Designing a minibinder for a nucleotidyltransferase family protein from Enorma

Target sequence: MPVLQAAIDTASATLAKPVETRGEAIRALRRVAPLLPIVSAALCGSFAREEQTPESDIDLMVRFVPGSRLSDVEDVREVLEREAGREVDIITSLAGRPSSFVRSVLRGAVRIYG

Starting binder: QNFSLAVIELRLALLEGDLEAVETEYRENVGSMSAENREFLRSMRKLLKGMIEYTRAEKRAAQ

Computed backbone of the complex, before any changes:
């Protein structure tokens, strides 16, 4: 799993400059997505709709390759966070979620990979 | 092998729920969607259908 240990080992580790726009988020995420054990990824939520604030997390809907483990999900999250300089929330399923949540995720969603 | 089948059945249920959510969102909102968002939902629907088919095959093999 491509977790970069060097960033963790630095006492004052400098994350990438936090992405601020949808375009910046898309570019950052697309740089690393092909290296991850995923089938697809889509930007959703406030960044996809261009409604983000300085405090917004990045929401990603991700489909993992068959056989992926829970530790793979965490490793992928860490790589994406380091690349974007922001917290990333990974959504793996919409099943059973309230319709308002589903709509907020899917409205304006943008394909990153797959 | 109860654990394997139970995991496969859960995965299938989640995928079927995902497909339902996507199809419902498309049906209810297609008139107000951007062309890009419509294409995204159509591609996601296709991906989900493929994953469901694959998972159903896994279920049959596990029985």
């Amino acid at each position: 799993m491509p977790v970069l240990q060097a960033a963790i080992d630095t006492a004052s580790a400098t994350l990438a400059k936090p992405v601020e726009t949808r375009g910046e988020a898309i570019r950052a995420l697309r740089r690393v997505a092909p290296l991850l054990p995923i089938v697809s990824a889509a930007l959703c939520g406030s960044f996809a709709r261009e409604e983000q604030t300085p405090e917004s997390d990045i929401d990603l809907m991700v489909r993992f390759v068959p056989g992926s483990r829970l530790s793979d999900v965490e490793d992928v999250r860490e790589v994406l966070e380091r690349e974007a300089g922001r917290e990333v929330d990974i959504i793996t399923s919409l099943a059973g979620r309230p319709s308002s949540f589903v709509r907020s995720v899917l409205r304006g969603a943008v394909r990153i990979y797959g | 092998q109860n654990f394997s089948l139970a995991v496969i059945e859960l995965r299938l249920a989640l995928l079927e729920g995902d497909l339902e959510a996507v199809e419902t969102e498309y049906r209810e909102n297609v008139g107000s969607m951007s062309a890009e968002n419509r294409e995204f939902l159509r591609s996601m629907r296709k991906l989900l259908k493929g994953m469901i088919e694959y998972t159903r095959a896994e279920k049959r093999a596990a029985q």

All structures and binding effects described here are inferred by computation, not measured.

Q: The starting binder is the first reference, the design to beat. Its Ala21, in the first helix, rests against target Leu94 and Val102; its Phe40, in the second, lies on target Ala42, Met61 and Ala109. What happens with aspartate in place of Ala21 and methionine in place of Phe40?

A: The calculation strongly disfavors this mutant and finds no reliable binding arrangement. A charge among nonpolar groups could be costly, as could losing the aromatic ring.

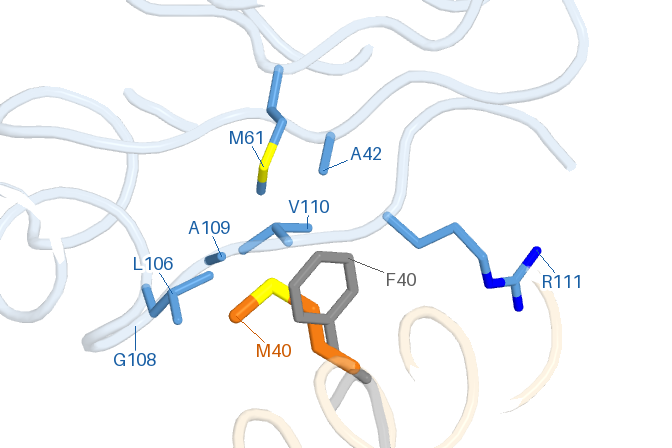
Methionine in place of Phe40, laid onto the reference pose near target Ala42, Met61 and Ala109, with the old side chain gray, the new orange and target residues blue. Throughout, dashed lines are the polar contacts of just the one model drawn; the discussion ignores those that don't recur across predictions.

Q: Binder Asp18 forms a salt bridge with target Arg63 and hydrogen bonds to Ser93 and the backbone of Leu94 and Ala95. Binder Leu48 grazes Arg63. What about isoleucine in place of Asp18 and tryptophan in place of Leu48?

A: This is a much poorer predicted binder, with no dependable pose. Isoleucine cannot supply those polar interactions, though the bulky tryptophan may share the blame.

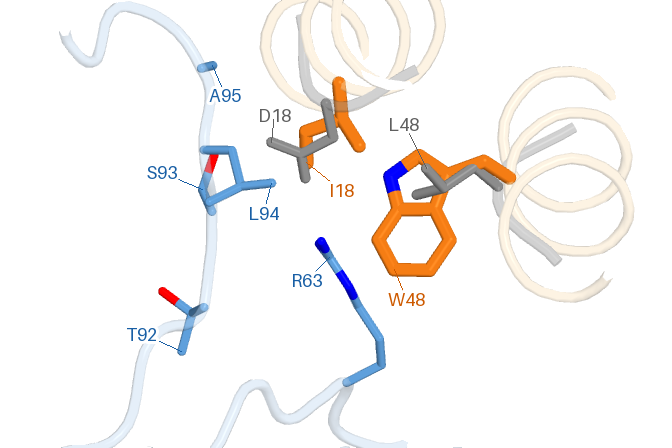
Isoleucine in place of Asp18 and tryptophan in place of Leu48, overlaid on the reference pose near target Arg63 and Ser93.

Q: Asp18 and Ala21 both meet target Leu94. How does the binder fare with leucine in place of each?

A: Far worse in the calculation, which cannot place it with confidence. Leucine lacks the charge that pairs with target Arg63 and may be too large for the space Ala21 occupies.

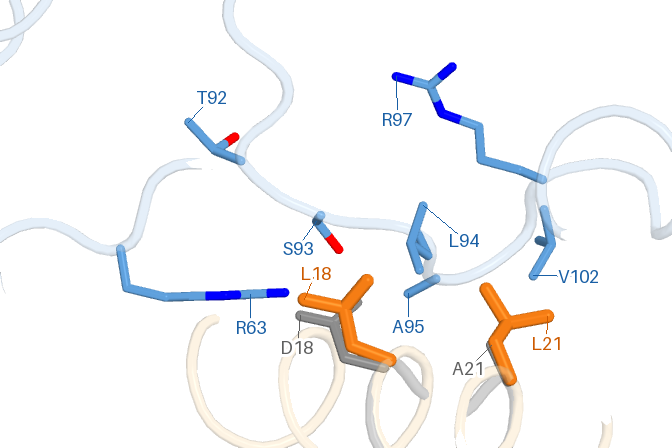
Leucine in place of both Asp18 and Ala21, overlaid on the reference pose near target Arg63, Leu94 and Val102.

Q: Binder Leu14, in the first helix, brushes target Ser93 and Ala95, while Ala21 faces target Leu94 and Val102. What follows from glutamine in place of Leu14 and glutamate in place of Ala21?

A: The mutant is heavily disfavored, and its modelled position is uncertain. Glutamate plausibly brings too much bulk and charge to a nonpolar spot, but its effect cannot be separated from glutamine's.

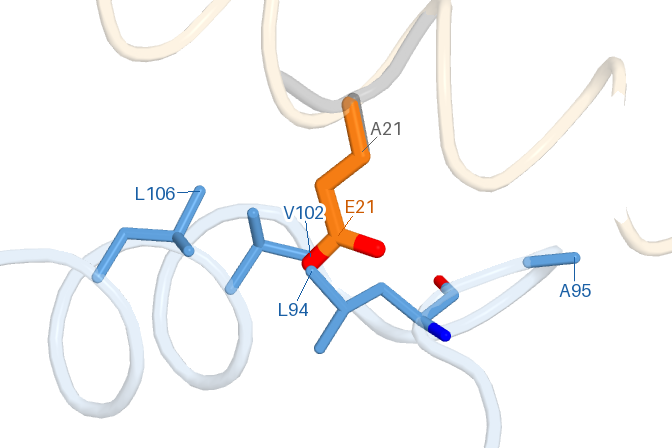
Glutamate in place of Ala21, overlaid on the reference pose near target Leu94 and Val102.

Q: Neither Gln1, at the binder's tip, nor Glu53, in its second helix, touches the target consistently. What do proline in place of Gln1 and alanine in place of Glu53 do?

A: Predicted binding is about the same, and the reference stays. Neither new residue engages the target, which probably explains the indifference, although binder Met51 loses its packing against target Arg63.

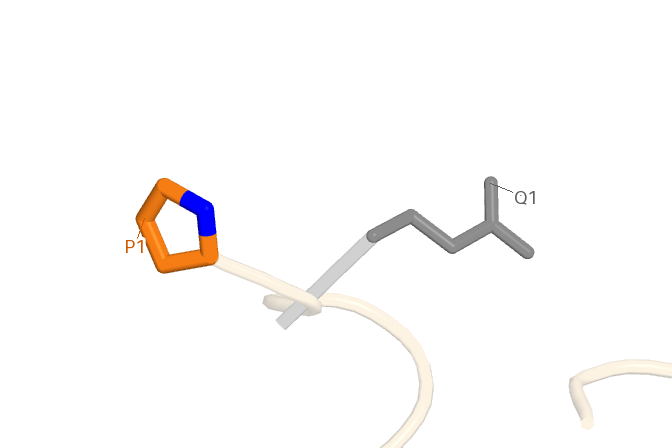
Proline in place of Gln1, with the old binder laid onto the new pose and no target residue near enough to draw.

Q: Arg45, in the binder's second helix, has no lasting contact with the target. What is the effect of isoleucine in place of Arg45?

A: It gives a better predicted binder, which becomes the reference. Ile45 also stays clear of the target, but binder Val22 and Met44 now press against target Leu106. The benefit seems indirect, perhaps through a change in how the helices sit.

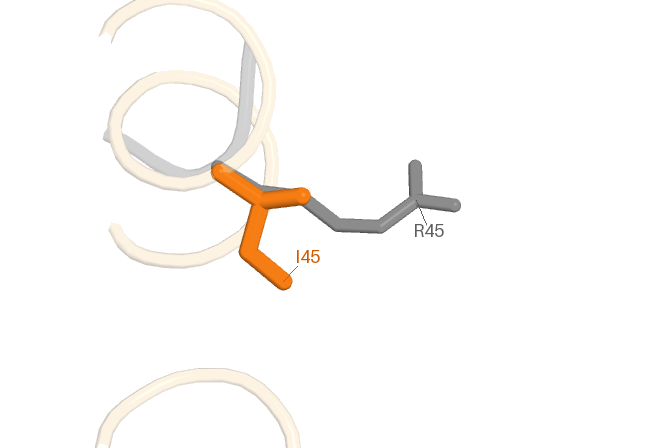
Isoleucine in place of Arg45, with no target residue near enough to draw.

Q: Binder Leu14 lightly touches target Ser93 and Ala95, and binder Gly17 just reaches Ala95. What about valine in place of Leu14 and isoleucine in place of Gly17?

A: The calculation disfavors the pair. Val14 keeps the light contacts and Ile17 settles against target Ala95, but binder Ala21 loses target Val102. Added bulk may lift the helix, and both branched residues are less suited to helices than leucine is.

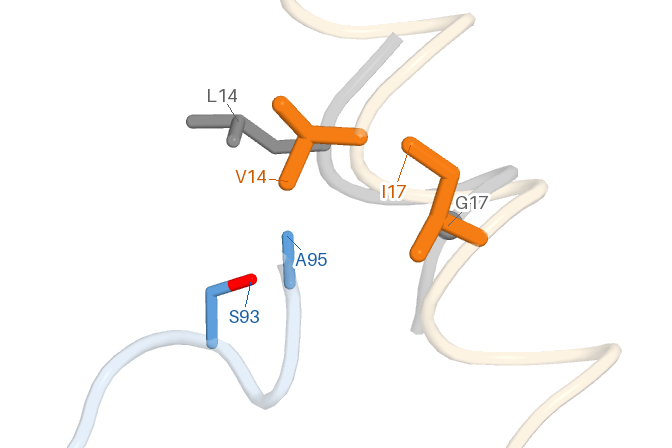
Valine in place of Leu14 and isoleucine in place of Gly17, beside target Ser93 and Ala95.

Q: In the reference, Ala21 sits against target Val102, and Tyr54, in the second helix, against target Pro66. What happens with aspartate in place of Ala21 and glutamate in place of Tyr54?

A: The result is a far poorer predicted binder without a trustworthy pose. Both replacements put a negative charge against a nonpolar partner, so either could be responsible.

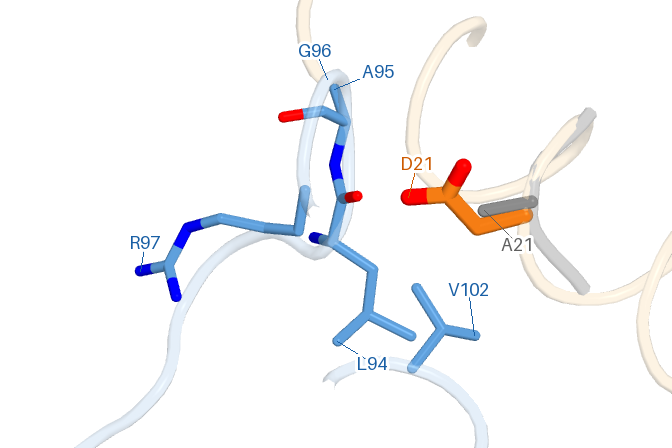
Aspartate in place of Ala21, overlaid on the reference pose near target Leu94 and Val102.

Q: Binder Met51 makes glancing contact with target Arg63 and Phe64. How does glutamine in place of Met51 compare?

A: The calculation finds little difference, so Met51 is kept. Gln51 skims target Val39 and Arg63, while binder Asp18 loses some packing against Arg63. This loosely engaged position appears to tolerate a polar side chain of similar length.

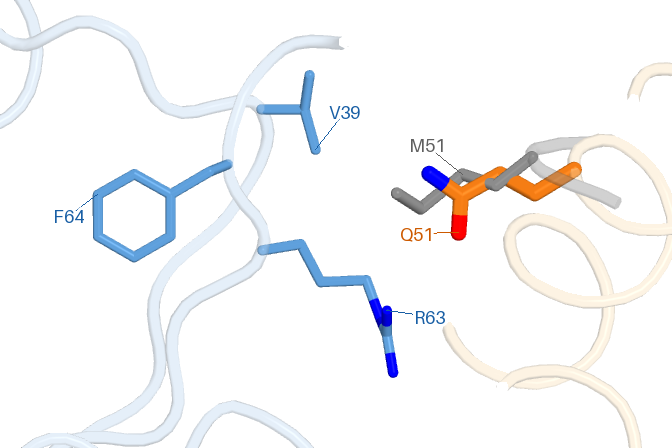
Glutamine in place of Met51, near target Val39, Arg63 and Phe64.

Q: Glu25, in the binder's first helix, lies against target Arg103 and Leu106 and forms a salt bridge with that arginine. What does leucine in place of Glu25 do?

A: It is sharply disfavored, leaving no convincing pose. This lone replacement shows that the position matters. Leucine is branched and wholly nonpolar, which may fit poorly beside the charged end of target Arg103.

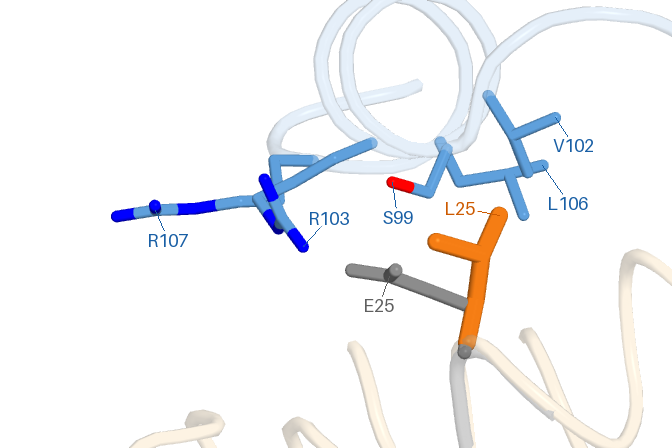
Leucine in place of Glu25, overlaid on the reference pose near target Arg103 and Leu106.

Q: Binder Glu25 pairs with target Arg103, and Glu58, late in the second helix, grazes target Pro66. What about arginine in place of both Glu25 and Glu58?

A: Predicted binding is much poorer, and the placement is unreliable. Repulsion between Arg25 and target Arg103 is a plausible cause, though the second charge reversal may contribute.

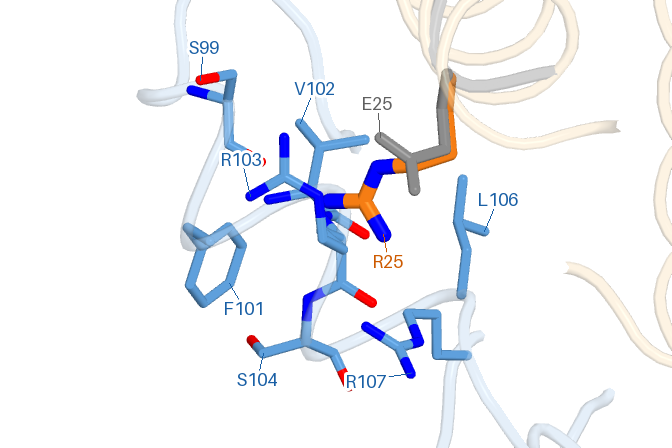
Arginine in place of Glu25, overlaid on the reference pose near target Arg103 and Arg107.

Q: Binder Asp18 and Glu25 form salt bridges with target Arg63 and Arg103, respectively. What follows from alanine in place of Asp18 and isoleucine in place of Glu25?

A: The calculation disfavors this mutant by a wide margin and settles on no clear pose. Both arginines lose these polar partners and receive nonpolar neighbors, a likely reason.

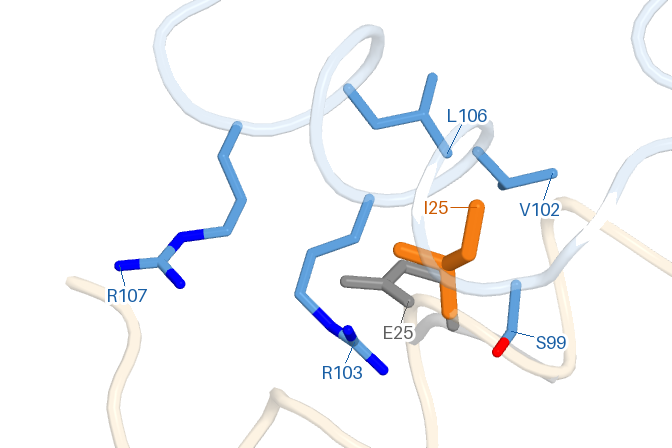
Isoleucine in place of Glu25, overlaid on the reference pose near target Arg103 and Leu106.

Q: Binder Tyr54 rests on target Pro66, which Glu58 only brushes. How do phenylalanine in place of Tyr54 and lysine in place of Glu58 fare?

A: They make a much poorer predicted binder whose position is in doubt. The old contacts do not explain so large an effect. Phenylalanine keeps the ring, so the charge reversal is the likelier suspect, though it is not tested alone.

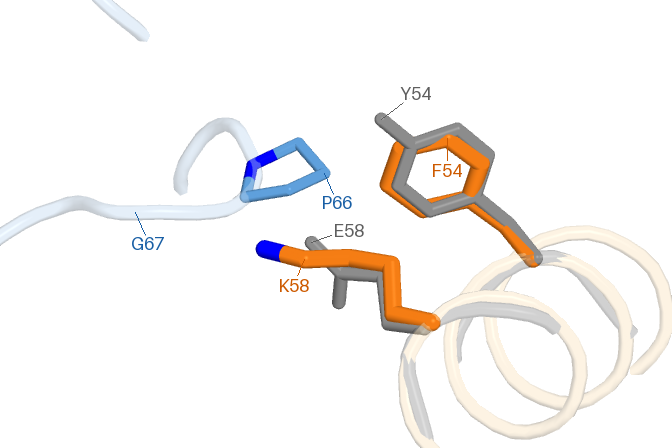
Phenylalanine in place of Tyr54 and lysine in place of Glu58, overlaid on the reference pose near target Pro66 and Gly67.

Q: With binder Glu25 against target Arg103 and Leu106, and Glu58 at the edge of target Pro66, what happens with alanine in place of Glu25 and leucine in place of Glu58?

A: This mutant is strongly disfavored, and no credible pose emerges. Alanine is probably too short to cover the arginine and leucine; the share due to Leu58 is unknown.

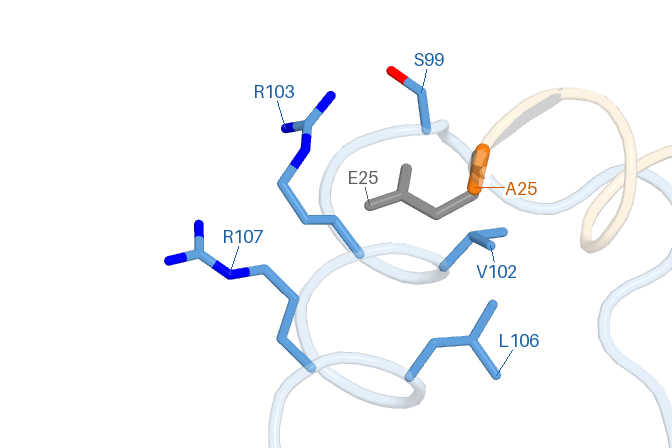
Alanine in place of Glu25, overlaid on the reference pose near target Arg103 and Leu106.

Q: Binder Leu14 skims target Ser93 and Ala95, and Asn37, in the second helix, hydrogen bonds to the backbone of target Leu106. What about methionine in place of Leu14 and glutamine in place of Asn37?

A: The calculation favors this mutant, making it the new reference. Met14 nestles against target Ala95, while Gln37 trades the hydrogen bond for light contact with target Leu106, Arg107 and Gly108. Binder Met44 and Leu48 close onto target Arg63. Asp18 loses its packing there and its hydrogen bonds to Ser93 and Ala95, but keeps the salt bridge. The new nonpolar packing may outweigh these losses; neither replacement can be credited alone.

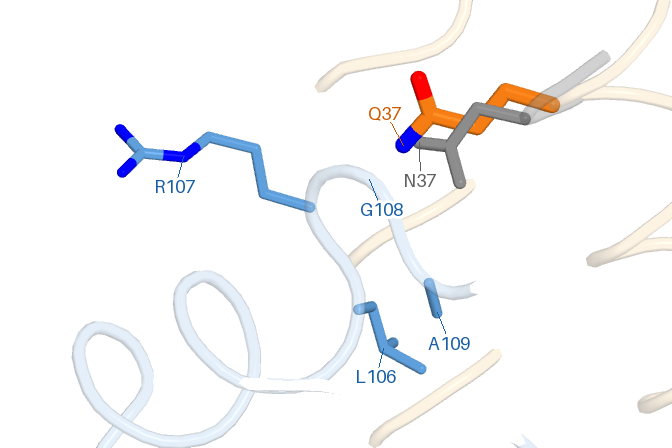
Glutamine in place of Asn37, beside target Leu106, Arg107 and Gly108.

Q: Binder Met14 lies on target Ala95, and Glu25 still pairs with target Arg103. What is the effect of histidine in place of Met14 and glutamine in place of Glu25?

A: This is a far poorer predicted binder. His14 only grazes target Ser93 and Ala95. Gln25 has no salt bridge, but touches target Val102, Arg103 and Leu106 and hydrogen bonds to the backbone of Ser99. Binder Asp18 regains its lost hydrogen bonds, yet Ala21 leaves target Leu94, and Met44 and Leu48 leave target Arg63. Extra hydrogen bonds apparently do not make up for what is lost.

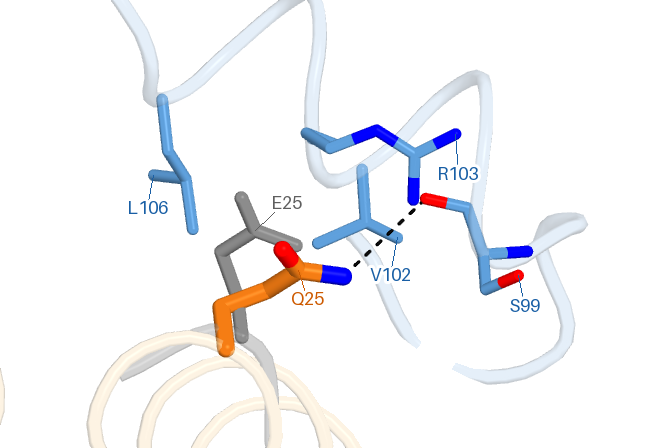
Glutamine in place of Glu25, among target Ser99, Val102, Arg103 and Leu106.

Q: Binder Glu25 contacts target Arg103 and Leu106, and Tyr54 contacts target Pro66. What happens with tyrosine in place of Glu25 and phenylalanine in place of Tyr54?

A: The mutant is a better predicted binder and becomes the reference. Tyr25 lies against Arg103 and Leu106 without a salt bridge, and Phe54 stays on Pro66. Binder Phe3 and Leu41 lose contact with target Gly67 and Leu106, respectively. A broad ring with a polar tip may suit both arginine and leucine, though the two replacements are not separated. Tolerance of Phe54 here adds to the suspicion against Lys58 earlier.

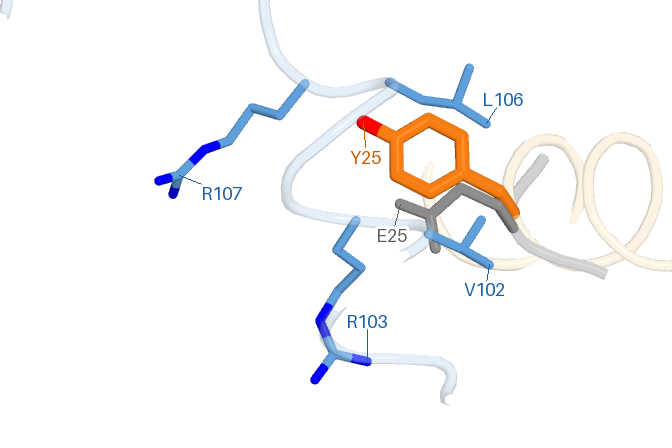
Tyrosine in place of Glu25, beside target Arg103 and Leu106.

That mutant is the best overall, a far better predicted binder than the start, with a confidently modelled interface. It carries forward Met14, Tyr25, Gln37, Ile45 and Phe54.

Final binder: QNFSLAVIELRLAMLEGDLEAVETYYRENVGSMSAEQREFLRSMIKLLKGMIEFTRAEKRAAQ

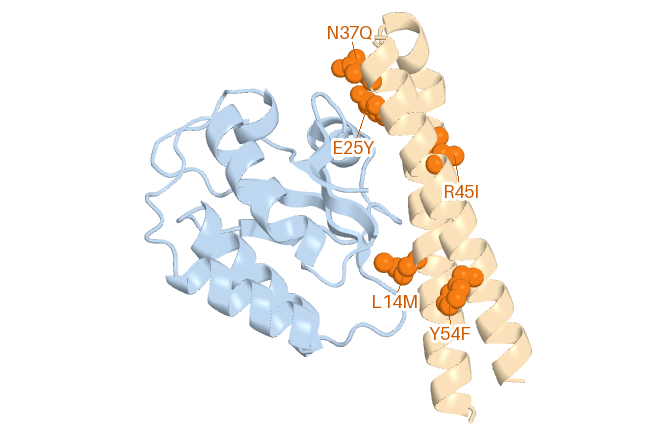
The final complex, with the target pale blue, the binder pale orange and side chains that differ from the start as orange spheres.

On the binder's first helix, the predictions favor Asp18 paired with target Arg63, a small Ala21 against target Leu94 and Val102, and Met14 on target Ala95. Position 25 does best with tyrosine across target Arg103 and Leu106; glutamate also serves, but the salt bridge is not essential.

On the second helix, the favored design offers mostly nonpolar side chains. Phe40 covers target Ala42, Ala109 and Arg111, and Ser43 hydrogen bonds to that arginine. Met44 spans target Met61, Arg63 and Leu106, Leu47 meets target Val39, Leu48 and Met51 flank target Arg63, and Phe54 rests on target Pro66. Ile45 helps without touching the target.

The predictions argue against nonpolar residues at binder position 18, larger or charged ones at 21, aliphatic or positive ones at 25, and replacing Glu58. Apart from leucine at 25, these warnings come from paired replacements, so each is tentative.